Interviewer: The target is the PTS EIIA type-2 domain of ManR, a transcriptional regulator from Bacillus subtilis.

Its sequence is: NNTTPFLVFLQQEAEHRYKLIEQLATALFEKGYVDKDYAVHAVMREKMSATNIGSGIAIPHANAKFIKQSAIAIATLKEPLEWGNEKVSLVFMLAVKHEDQTMTKQLFSELSYLSEQPAFVQKLTKETNVMTFLSHLDY

The starting minibinder, 70 residues long, is: ELSPVEQYLATLRKSKMSPEGKIKILLNFLEIIFGSNGKVTDEEYKAVVDFIKEYTDDPAPLEEFKRIVS

What is the site like?

Designer: It centres on a hydrophobic patch formed by target I53, I59, L94, F108 and L111, with R45, N52, H61, H98, K105 and E116 around the rim. Binder helix 2 lies across the patch, with helix 1 alongside. However plausible, all the structures and binding effects here are computed, not measured.

Interviewer: What does the first trial, F29I, do?

Designer: It scores about level with the parent sequence, the best design so far, and is not kept. On helix 2, the phenylalanine touches target I59, L107, F108 and L111, while isoleucine reaches only F108. Binder I32 and I33 pick up contacts, which may compensate.

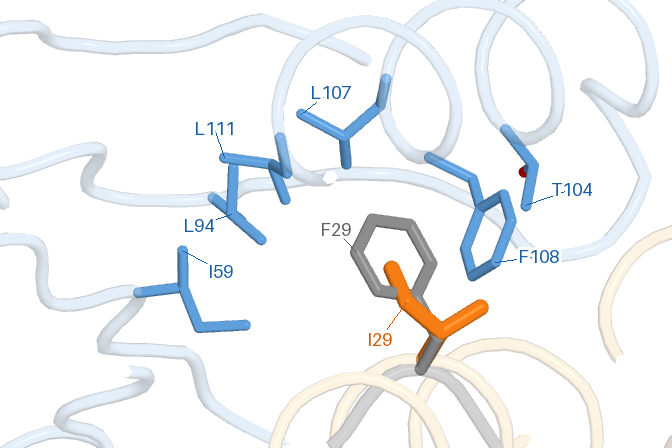
F29I is shown with the old side chain gray, the new one orange and target residues, including I59, L107, F108 and L111, blue. Dashes in these pictures mark polar contacts in a single prediction; the text goes by what most predictions agree on, which may be fewer bonds.

Interviewer: How about P4L/M17Y/S36L?

Designer: That ranks far lower. Binder L4, on helix 1, meets target Q101 and K105, and loop residue L36 meets target K65. In another loop, tyrosine 17 trades methionine's contact with target S112 for I53 and a hydrogen bond to the L111 backbone. Binder S15 loses its bond to target E116, and binder I25 leaves target L111. The ring may crowd its neighbours, but no mutation is isolated.

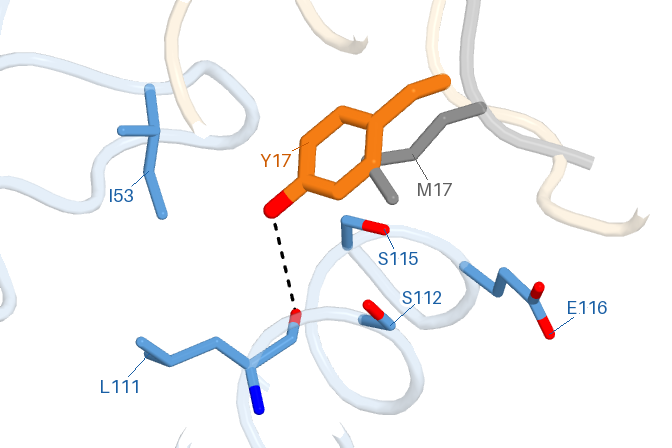
M17Y is shown with target I53, L111, S112, S115 and E116.

Interviewer: And Q7E/K24Y/F29A?

Designer: It scores far below the parent sequence. In the parent, binder Q7 hydrogen-bonds to target K105, binder K24 bonds to target A50 and N52, and binder F29 covers the patch. The variant cannot be placed reliably, so I can only infer that losing both the lysine's bonds and the ring is costly.

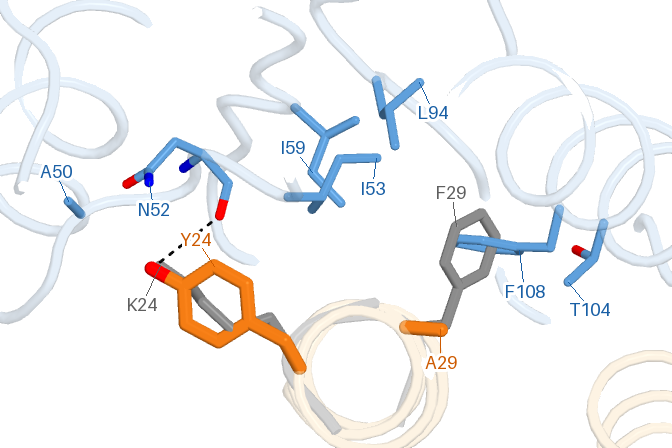
K24Y/F29A is shown with target A50, N52, I59 and F108.

Interviewer: What happens with P4A/N28D/F29E?

Designer: This also ranks far lower, and its placement is uncertain. Binder P4 only grazes target Q101, but binder N28 and F29 both rest against target I59. Carboxylates are expensive to strip of water, so they probably suit this oily surface poorly.

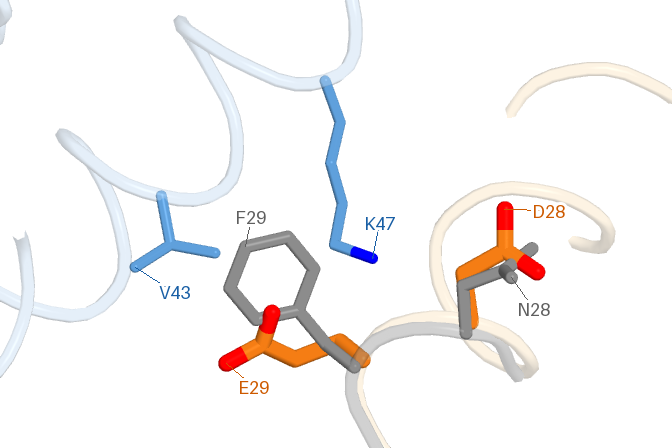
N28D/F29E is shown with target V43 and K47, the old binder laid onto the new pose.

Interviewer: Where does F29Y/I33M land?

Designer: Above the parent sequence, so both mutations carry forward. Tyrosine 29 keeps target F108 and exchanges I59, L107 and L111 for T104. Further along helix 2, where isoleucine leans on target H98, methionine reaches Q101 and T104 while its backbone hydrogen-bonds to H98. The flexible chain and more polar ring may suit this edge of the patch, though the credit cannot be divided.

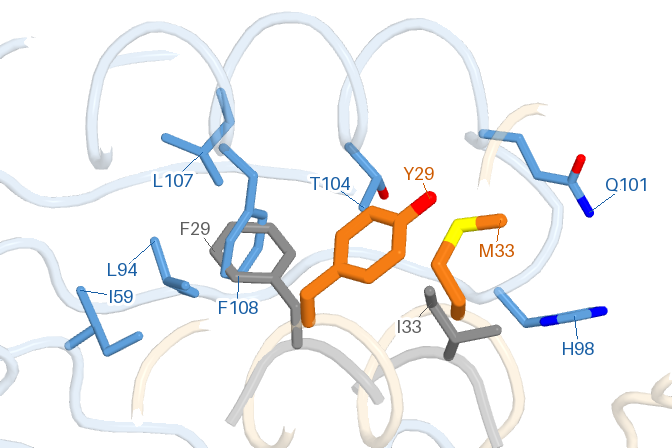
F29Y/I33M is shown with target H98, Q101, T104 and F108.

Interviewer: What about I25Y?

Designer: It ranks lower than the new parent sequence. On helix 2, isoleucine nestles among target I53, F108, L111 and S112. Tyrosine loses F108, adds S115 and hydrogen-bonds to the backbones of I53 and L111. Meanwhile binder Q7, Y8 and S15 lose hydrogen bonds, suggesting that making room for the ring disturbs the fit elsewhere.

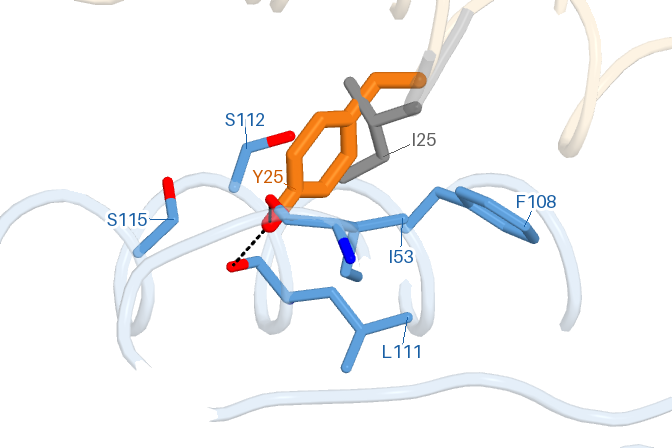
I25Y is shown with target I53, F108, L111, S112 and S115.

Interviewer: How does K24R/I25L/N28I fare?

Designer: It roughly ties, so the parent sequence stays. Arginine keeps lysine's bonds to target N52 but not A50, and leucine touches the same residues as isoleucine. Binder position 28 gives up a hydrogen bond to target R45 and gains T51 and F108, possibly an even trade.

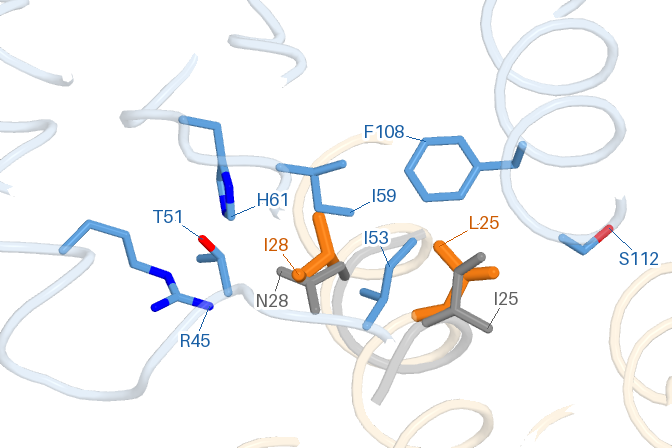
I25L/N28I is shown with target R45, T51, I53, I59, H61 and F108.

Interviewer: And I32F?

Designer: It scores slightly above the parent sequence and replaces it. This helix 2 position already touches target L94, V96 and F108. Phenylalanine adds H61 and T104, and its backbone bonds to H98. Filling the hollow more fully may explain the small gain.

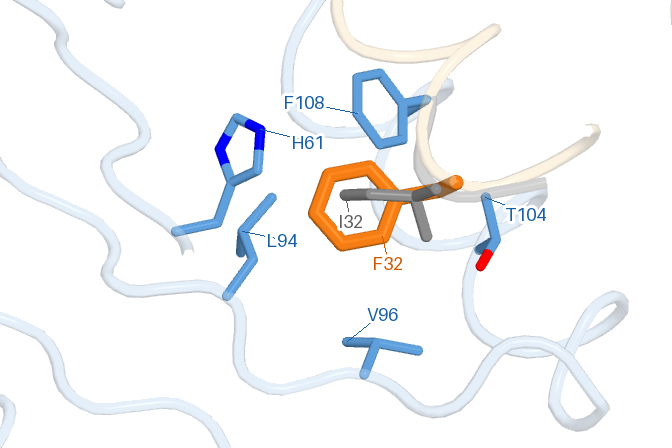
I32F is shown with target H61, L94, V96, T104 and F108.

Interviewer: What comes of P4L/Y8F/F32L?

Designer: It ranks higher and becomes the parent sequence. Leucine 4 lies against target Q101 and K105, where proline has no lasting contact. Also on helix 1, position 8 loses its hydroxyl and its bond to the target F108 backbone, but stays against F108 and adds S109. Leucine 32 keeps most of the ring's contacts, dropping target V96 and the H98 bond. Closer helix 1 packing may help, but P4L also appears in a far lower-ranking trial, and no mutation here is tested alone.

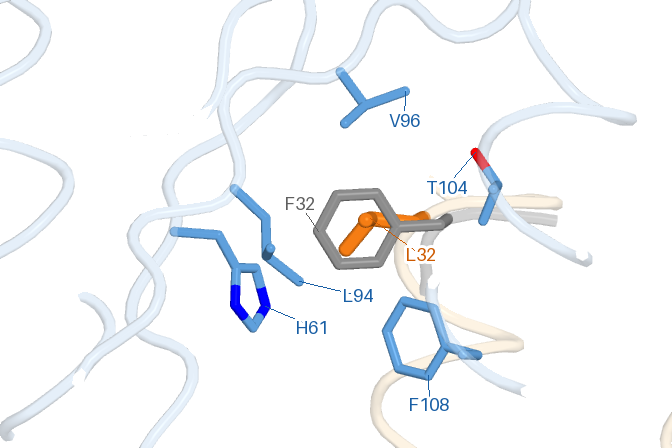
F32L is shown with target H61, L94, V96, T104 and F108.

Interviewer: How about I25W/N28V?

Designer: That scores far below the parent sequence. Tryptophan keeps isoleucine's partners and hydrogen-bonds to target S115, while valine loses target R45 and H61. Binder L4, F8 and S15 each lose a contact. As with tyrosine, bulk at 25 may shift the binder, though valine could share the blame.

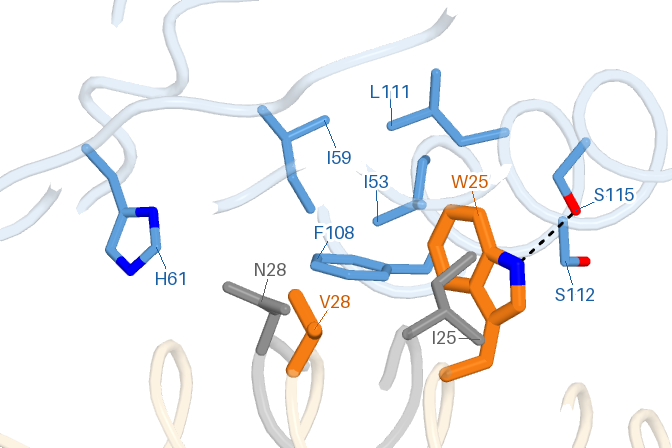
I25W/N28V is shown with target I53, I59, H61, F108 and S115.

Interviewer: What does I25L/M33L do?

Designer: The ranking hardly moves, and neither mutation is kept. Leucine 25 again matches isoleucine's contacts. Leucine 33 loses target T104 but retains Q101 and the backbone bond to H98, so similar aliphatic chains appear tolerated.

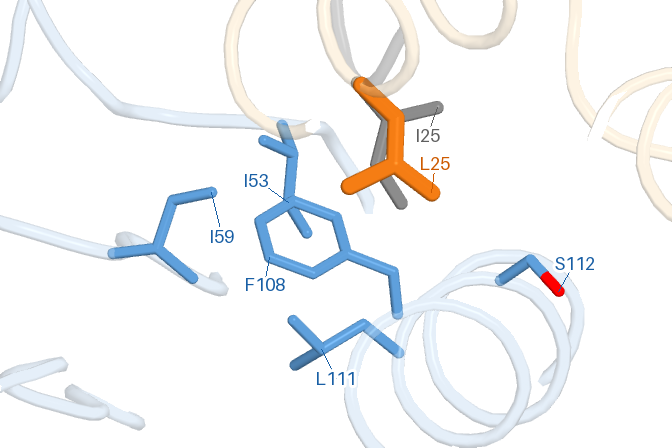
I25L is shown with target I53, F108, L111 and S112.

Interviewer: And N28I alone?

Designer: It scores about even with the parent sequence, which stands. Isoleucine gains target T51 but cannot hydrogen-bond to R45, and binder E31 loses packing against target R45 and H61. The gains and losses may cancel.

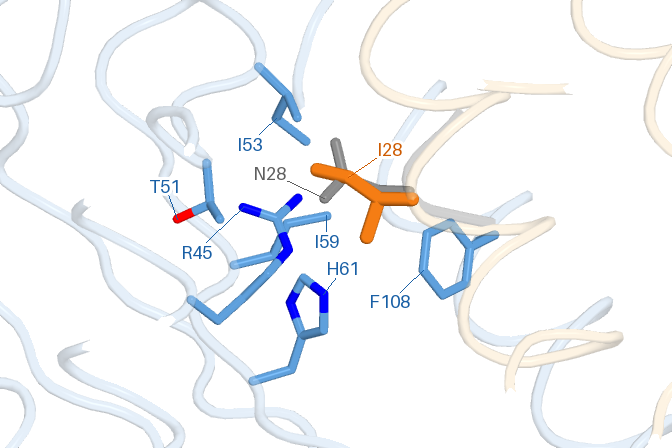
N28I is shown with target R45, T51, I59, H61 and F108.

Interviewer: Where does Q7Y/E20S/S36D rank?

Designer: Far lower. On helix 1, glutamine 7 only brushes target K105, whereas tyrosine rests on it and bonds to S109. Serine 20, on helix 2, loses a faint contact with target N85, and aspartate 36 settles against target N63. Binder K24 loses its bond to target A50, but the contacts do not explain so large a drop.

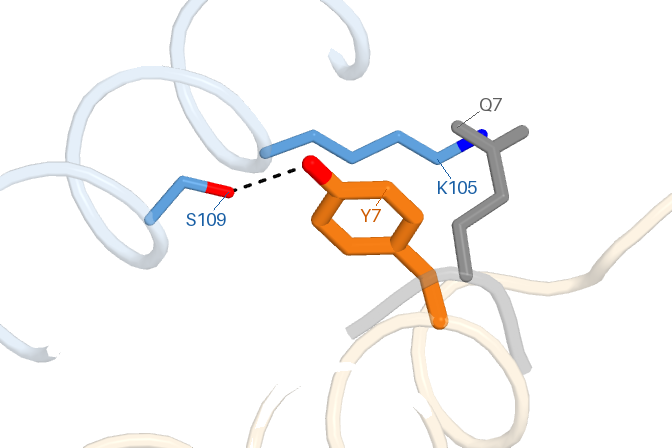
Q7Y is shown with target K105 and S109.

Interviewer: What about G35Y/R67L?

Designer: It ranks alongside the parent sequence and is not kept. Binder loop position 35 goes from grazing target H98 to bonding with it through the backbone, which needs no ring. Position 67, on helix 4, has no stable target contact either way.

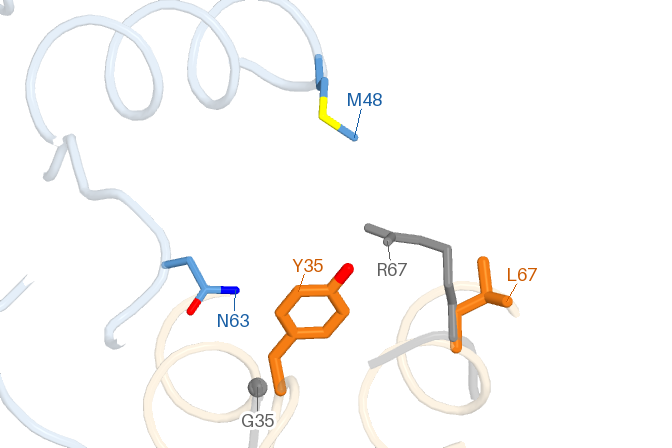
G35Y/R67L is shown with target M48 and N63.

Interviewer: Which design is best overall?

Designer: The one carrying P4L/Y8F/F29Y/I32L/I33M. It ranks far higher than the start, and its interface is predicted with confidence.

Its sequence is: ELSLVEQFLATLRKSKMSPEGKIKILLNYLELMFGSNGKVTDEEYKAVVDFIKEYTDDPAPLEEFKRIVS

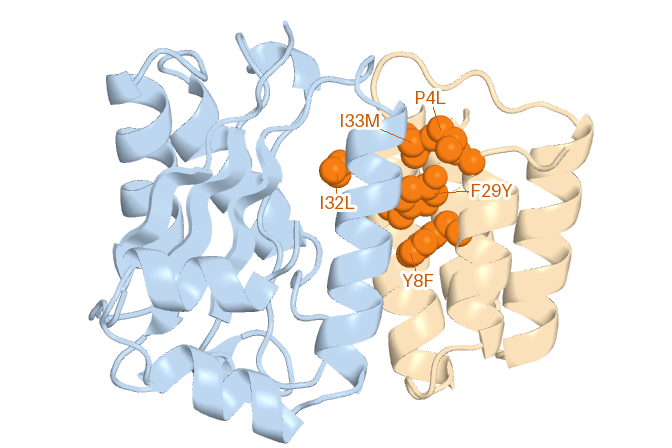
The whole final complex is shown with the target pale blue, the binder pale orange and side chains that differ from the start as orange spheres.

Interviewer: What does this target want from a binder?

Designer: The predictions favor a largely hydrophobic face around target F108: isoleucine or leucine at binder position 25, leucine or phenylalanine at 32, and the rings of F8 and Y29. Toward target Q101, they favor designs with leucine at 4 and methionine or leucine at 33, although the choices at 4, 8, 29 and 33 are supported only in combination.

At the rim, the best model keeps binder K24 bonded to target A50 and N52, and binder E31 paired with target R45 and H61. Binder position 28 accepts asparagine or isoleucine. The predictions argue against large aromatics at 25 and, less certainly, against acids at 28 and 29 or alanine at 29. A new contact appears most useful when it leaves the surrounding fit largely intact.